Client: A phenylalanine stands out on one strand of my target, a lipocalin-like domain-containing protein from Opitutaceae, and my 87-residue minibinder is modelled against it.

The target sequence is: MNEFGRQLQGTWALVRAELGGQPMPPEAAARVEIQFDAQGGYCVRFAGEITDAGRFTLTACAEGCDSPLQIALWGEIGTNTQRKLPGIVQLRGDRLRLCLALEGDAAPSEFSSKAGTAHYLVTYRRGTH

The starting binder is: MSEEEEGEEGYLSEEELEELEGLARWLLSIARSSGGRLRRALKIFYDRFVKRYFDINPERAEEYLRERFSEEDYRELERLIERLRRM

Co-folded model of the target and the binder:
Amino acid sequence: MNEFGRQLQGTWALVRAELGGQPMPPEAAARVEIQFDAQGGYCVRFAGEITDAGRFTLTACAEGCDSPLQIALWGEIGTNTQRKLPGIVQLRGDRLRLCLALEGDAAPSEFSSKAGTAHYLVTYRRGTH
Amino acid sequence: MSEEEEGEEGYLSEEELEELEGLARWLLSIARSSGGRLRRALKIFYDRFVKRYFDINPERAEEYLRERFSEEDYRELERLIERLRRM
């Protein structure tokens, strides 16, 4: 687990999400959380119930590269069981941005959710406590 | 047994039903904007966010959505959900 992986640890509350350019209703967003642990596990909850959980891996670009850090979610429980979701991730203070490709094998190249793409763009805030 | 009686296994609060409505509208908007593409992504969202309400009380969830959506929108939503369930 590298330094970025240590900074990810804990519970993050969803602030906003969009898929295919369509925003998630705020009242539902308020009930989504993601947790990352020290053992390389992730867990997504909606309304207190696990909807997706598994392992994550982080891949940095070469030294001197400004490309976003890549993250892959390797599903073990829920709808993504035995599936890999490639993505990019960024941490700025208490805010975490994640952009996952829900279809295909390539990570998104930017933090964007355009119409017609399966790019799921989410912004989290670090949870209290 | 009526659909309403079968669906009373679980309770859906007014807040949960409003939540379902918003999520169902979101699901439908994604399906419309993608021109029928993004089937895997739609399946993920249905399973993650929408399916739970039907698992709790399928008859109440269907009744609520039928009342809240226009007849045309509800038919489209119903067909979409049926396809996603079979995936």

What does the interface look like?

Consultant: Structures and outcomes here all come from computation, with nothing measured. That phenylalanine is the target's F46, approached by the binder's L23, F49, R52 and Y53. The binder's second helix lies along the target's Q22 to R31, while its third reaches the target's T79, N80, L102 and E103.

Client: What does A41K do to the strength of the complex?

Consultant: It is predicted to weaken it. The binder's A41, in the third helix, sits against the target's L102 and E103. Lysine keeps those contacts, reaches the target's L19 and A118, and hydrogen bonds to the T117 backbone. However, the binder's L38 loses its hold on the target's G116 to A118 loop. The longer side chain probably crowds out its neighbour.

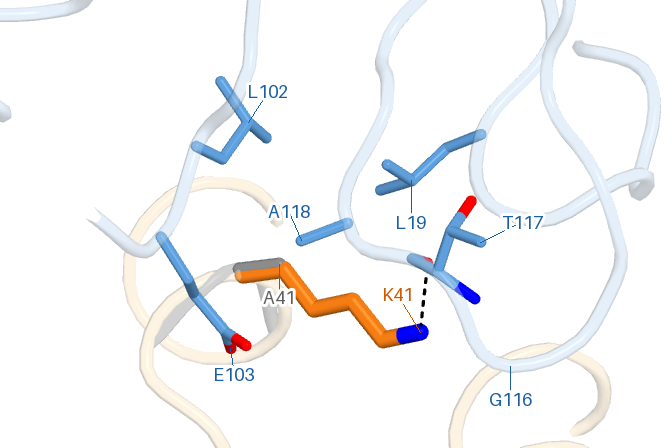
The A41K mutation, with the old side chain gray, the new one orange, and target residues including L102, E103 and T117 blue. The close-ups each come from a single predicted structure, whose polar contacts are dashed; some don't hold up in repeat predictions, and the text doesn't count them.

Client: Is L23K a better binder, a worse one, or equivalent?

Consultant: Much worse, by prediction. In the second helix, the binder's L23 rests on the target's A28 and F46, and lysine keeps only A28. Farther along, the binder's R39 loses its backbone hydrogen bond to the target's E103. I infer that a charge is costly in this greasy patch and unsettles the wider fit.

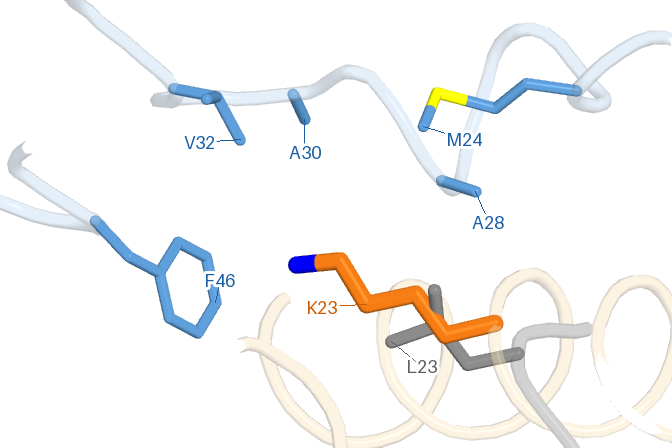
The L23K mutation with target residues including M24, A28 and F46.

Client: How does I44V affect the favourability of binding?

Consultant: It is essentially unaffected in the model. The binder's I44, in the third helix, touches the target's T79 and L102. Valine, one carbon smaller, keeps only L102, so the contact with T79 seems dispensable.

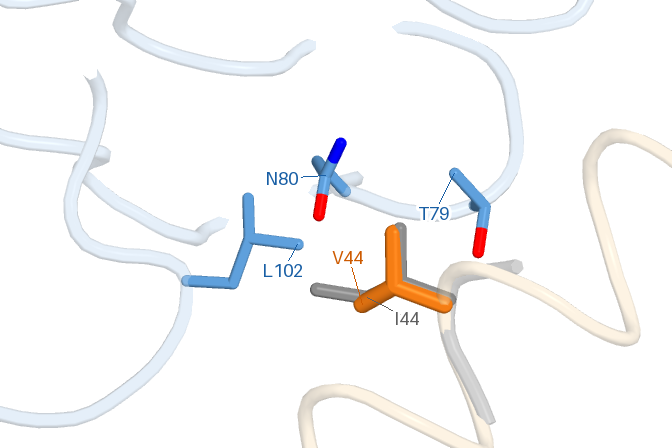
The I44V mutation with the target's T79, N80 and L102.

Client: True or false: the A41Y variant would outperform the best design so far.

Consultant: False, it is expected to underperform. Tyrosine keeps the target's L102, reaches T79 and hydrogen bonds to N80, but gives up alanine's contacts with E103. The binder's L38 again comes away from the target's G116 and T117. Both large replacements make new contacts at the expense of existing ones, which suggests that this position has little room.

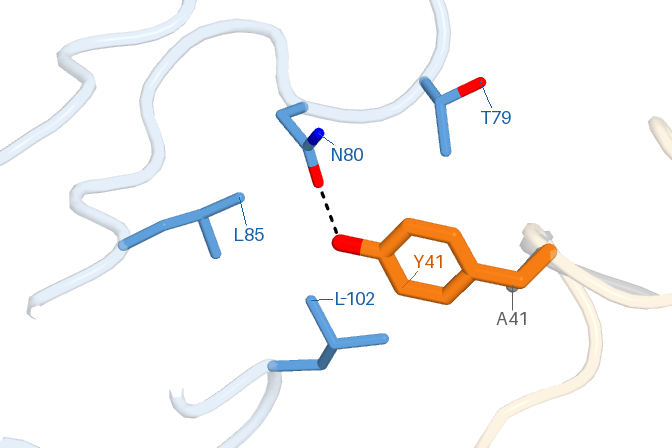
The A41Y mutation, with the old binder laid onto the new pose, beside the target's T79, N80, L85 and L102.

Client: What is the expected outcome of E18D?

Consultant: Likely comparable to the best design so far, which is still the starting one. Neither acid makes a lasting target contact from this spot on the binder's second helix, and the charge is unchanged.

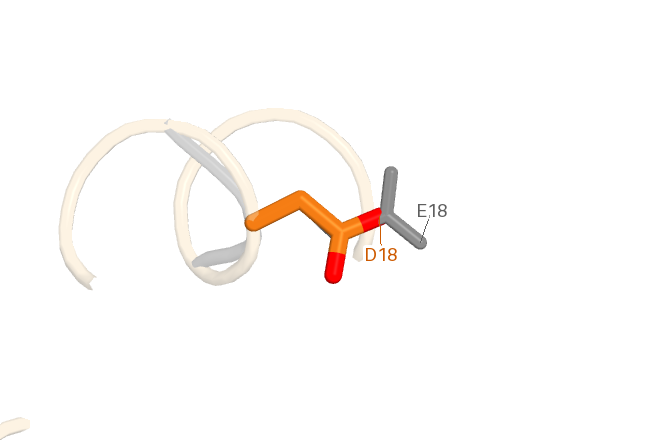
The E18D mutation, with no target residue near enough to be drawn.

Client: What does Y53W do to the complex?

Consultant: It weakens the predicted binding. The binder's Y53, in the third helix, leans on the target's F46, and so does tryptophan. The larger ring may fit less comfortably, but the contacts offer no explanation.

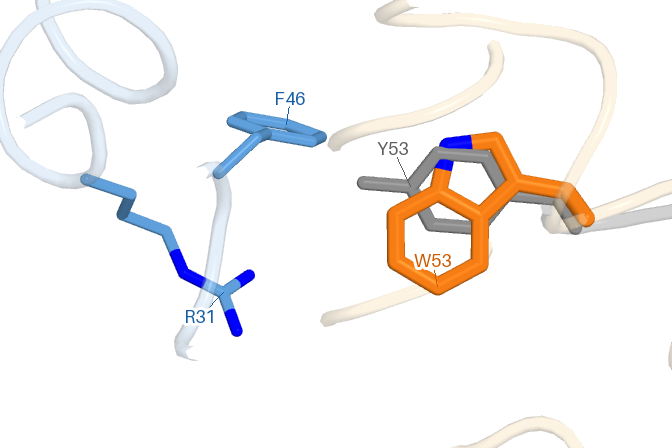
The Y53W mutation with the target's R31 and F46.

Client: How would you rate Y53F: better, worse or equivalent?

Consultant: Worse, as modelled. Phenylalanine also stays on the target's F46. Both replacements lack tyrosine's hydroxyl, so that group may matter, though it shows no hydrogen bond to the target. Being aromatic is evidently not the whole requirement.

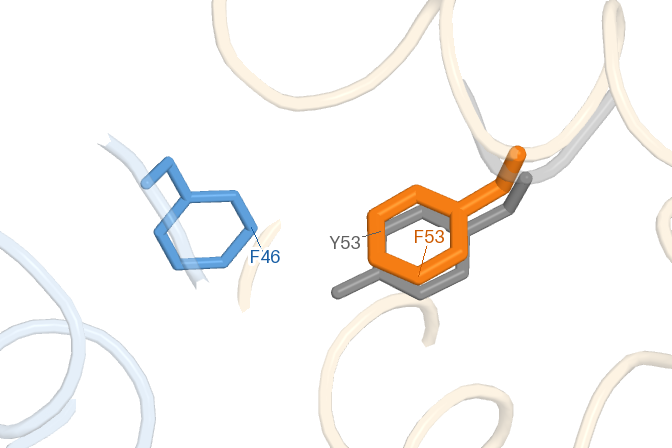
The Y53F mutation with the target's F46.

Client: Does binding become more or less favourable with G22V?

Consultant: The computed binding hardly moves. The binder's G22, in the second helix, only grazes the target's P25. Valine settles against that proline, but the binder's Y53 loses contact with the target's F46. The gain and loss may offset each other.

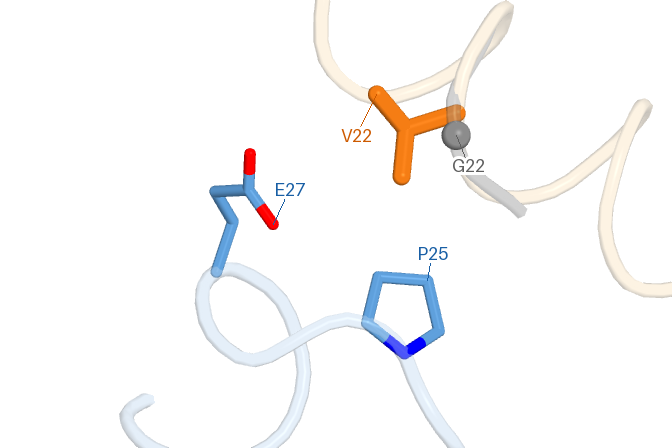
The G22V mutation with the target's P25 and E27.

Client: True or false: L23P would beat the best design so far.

Consultant: False, the two are predicted to tie. Proline keeps leucine's contacts with the target's A28 and F46. The binder's E19 and R52 lose their salt bridges to the target's R31 and E49, though they pick up packing on A47 and E49 respectively. Proline often strains a helix, yet it is tolerated where lysine is not, consistent with a preference for nonpolar side chains.

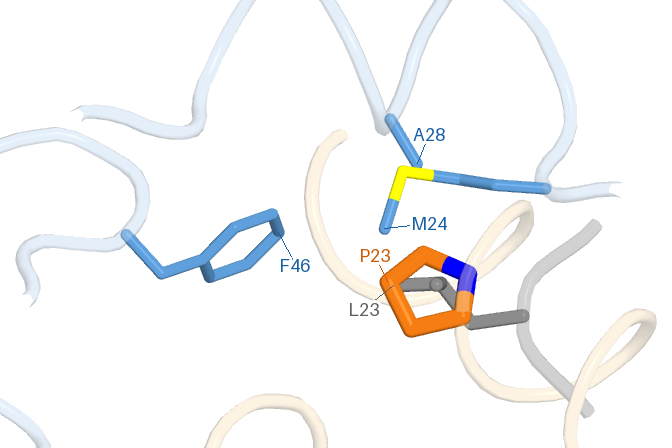
The L23P mutation with the target's M24, A28 and F46.

Client: What should I expect from I30E?

Consultant: Probably comparable binding. The binder's I30, in the second helix, lies against the target's L19 and Q22. Glutamate keeps only L19, while the binder's S29 gains a hydrogen bond to Q22. That may compensate, and the charged tip may be able to reach water.

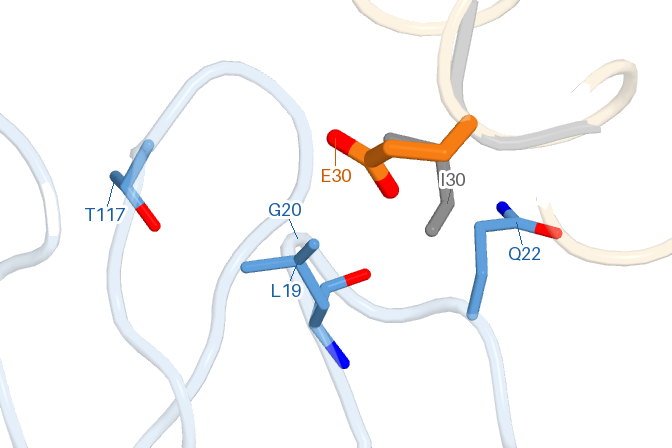
The I30E mutation with the target's L19, G20, Q22 and T117.

Client: What does R39F do to the strength of binding?

Consultant: Nothing notable in the prediction. The binder's R39, at the start of the third helix, hydrogen bonds to the target's E103 through its backbone. Phenylalanine does the same, which is probably why such a different side chain is accepted.

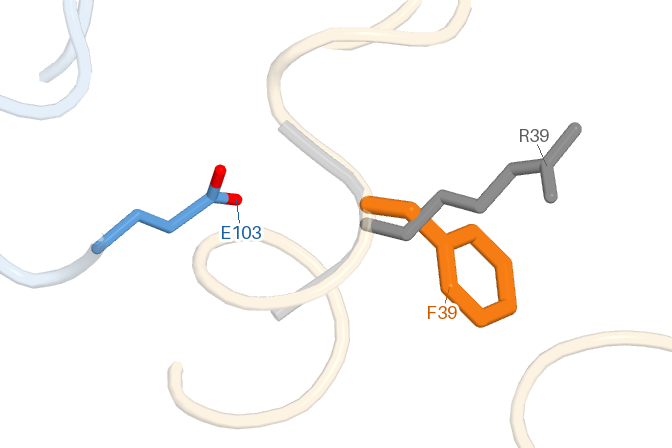
The R39F mutation with the target's E103.

Client: Is I44H better, worse or equivalent?

Consultant: Equivalent, according to the model. Histidine exchanges isoleucine's packing on the target's T79 and L102 for hydrogen bonds to N80 and R83, and the binder's R40 slips off R83. With both greasy and polar target groups nearby, this position appears to accept either chemistry.

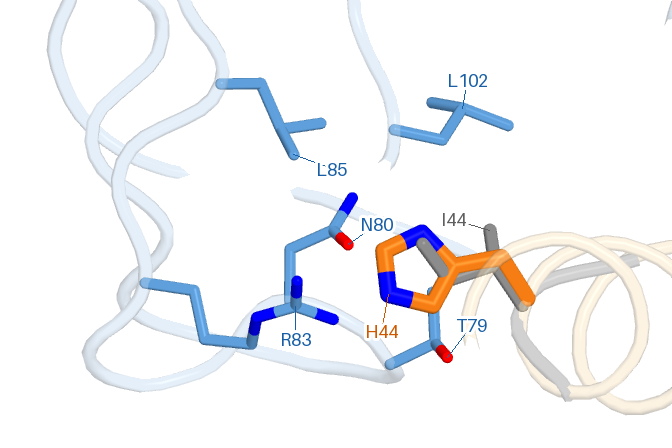
The I44H mutation with target residues including T79, N80, R83 and L102.

Client: How is the favourability of binding affected by F49H?

Consultant: It is predicted to go up, making this variant the best design so far. The binder's F49, in the third helix, touches the target's M24, V32 and F46, whereas histidine touches only F46. Meanwhile, the binder's F45 gains the target's M24, and A41 gains the target's L19 while losing its packing on E103. The smaller ring may let the helix seat itself differently.

The binder's L23 also loses the target's F46 here, so losing that contact is unlikely to explain the L23K result by itself.

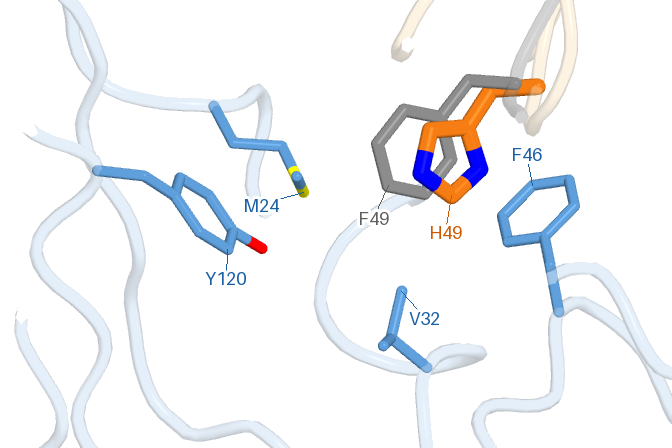
The F49H mutation with the target's M24, V32, F46 and Y120.

Client: True or false: adding E19V would outperform the F49H design.

Consultant: True, it is expected to outperform it, so both mutations carry forward. The binder's E19, in the second helix, forms a salt bridge with the target's R31. Valine gives that up but packs against E27, A28 and R31. The binder's W26 also gains the target's L19, and I44 gains T79 and N80. An exposed salt bridge is often worth little, and a compact nonpolar group plausibly fits this target helix better, while also removing a negative charge near E27.

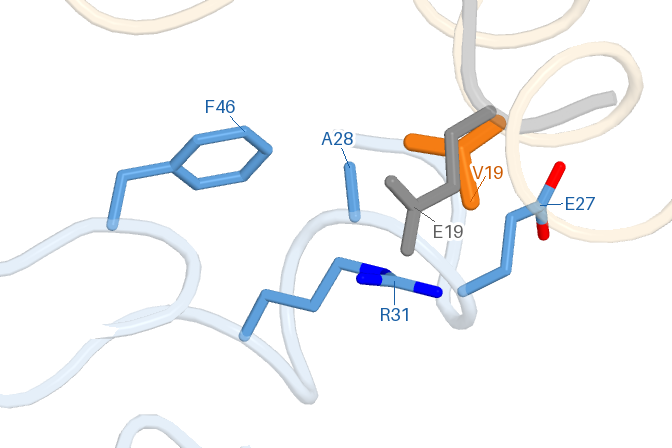
The E19V mutation with the target's E27, A28, R31 and F46.

Client: What is the expected outcome of R40F on that double mutant?

Consultant: Likely comparable. The binder's R40, early in the third helix, lies against the target's E103 and close to the like charge of R83. Phenylalanine keeps both contacts and the backbone hydrogen bond to E103. It also touches the target's T79, which the binder's I44 lets go. Removing the apparent repulsion brings no clear gain, perhaps because any attraction to E103 goes with it.

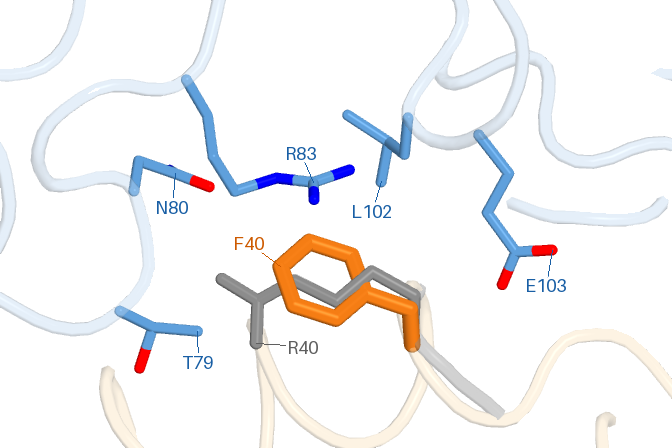
The R40F mutation with target residues including T79, R83 and E103.

Client: What does S33A do to the strength of the complex?

Consultant: Nothing notable is predicted. The binder's S33, in the second helix, only brushes the target's G20 and Q22, and alanine just skims Q22. The binder's R40 gains a hydrogen bond to the target's N80, with no evident benefit. The serine hydroxyl seems to contribute little.

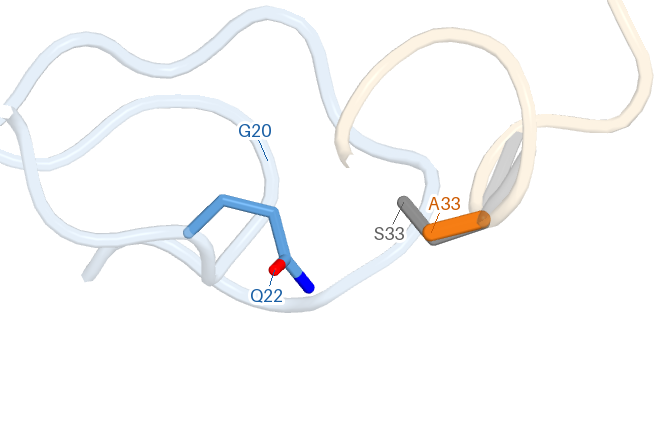
The S33A mutation with the target's G20 and Q22.

Client: Which design comes out best overall?

Consultant: The one carrying F49H and E19V. Its modelled interface is confident, and it is predicted to bind far better than the starting design.

Its sequence is: MSEEEEGEEGYLSEEELEVLEGLARWLLSIARSSGGRLRRALKIFYDRHVKRYFDINPERAEEYLRERFSEEDYRELERLIERLRRM

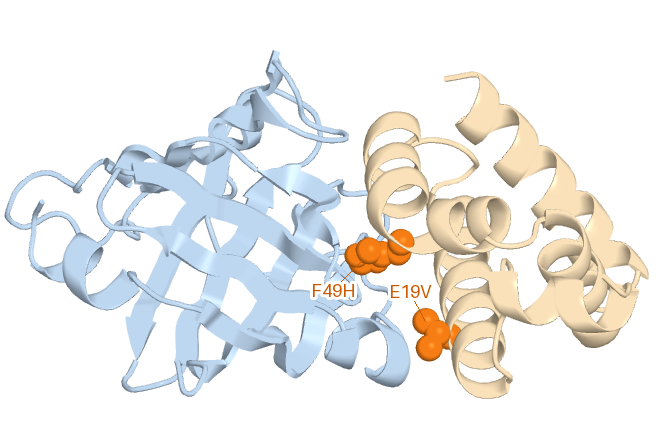
The whole final complex, with the target pale blue, the binder pale orange, and the side chains that differ from the start as orange spheres.

Client: So what does this target want from a binder?

Consultant: The predictions favor compact, nonpolar packing against the target's E27 to R31 helix, with valine at binder position 19 and a nonpolar residue at 23. The target's R31 still finds a salt bridge, from the binder's E15. Around the target's F46, they favor histidine over phenylalanine at binder position 49, and tyrosine at 53. Against the target's L102 and E103, they favor a small residue at 41, apparently leaving the binder's L38 free to rest on the G116 to A118 loop.

The binder's W26 covers the target's L19 and Q22 to P25, with hydrogen bonds to the backbone there, and the binder's F45 meets the target's L19, M24, L102 and Y120. Both look central, though no variant tests them. Binder positions 18, 22, 30, 33, 39, 40 and 44 accept the mutations tried without a clear gain.

The changes to avoid, on these predictions, are lysine at 23 above all, then bulky side chains at 41 and other aromatics in place of Y53. A new contact deserves to be weighed against whatever its neighbours give up.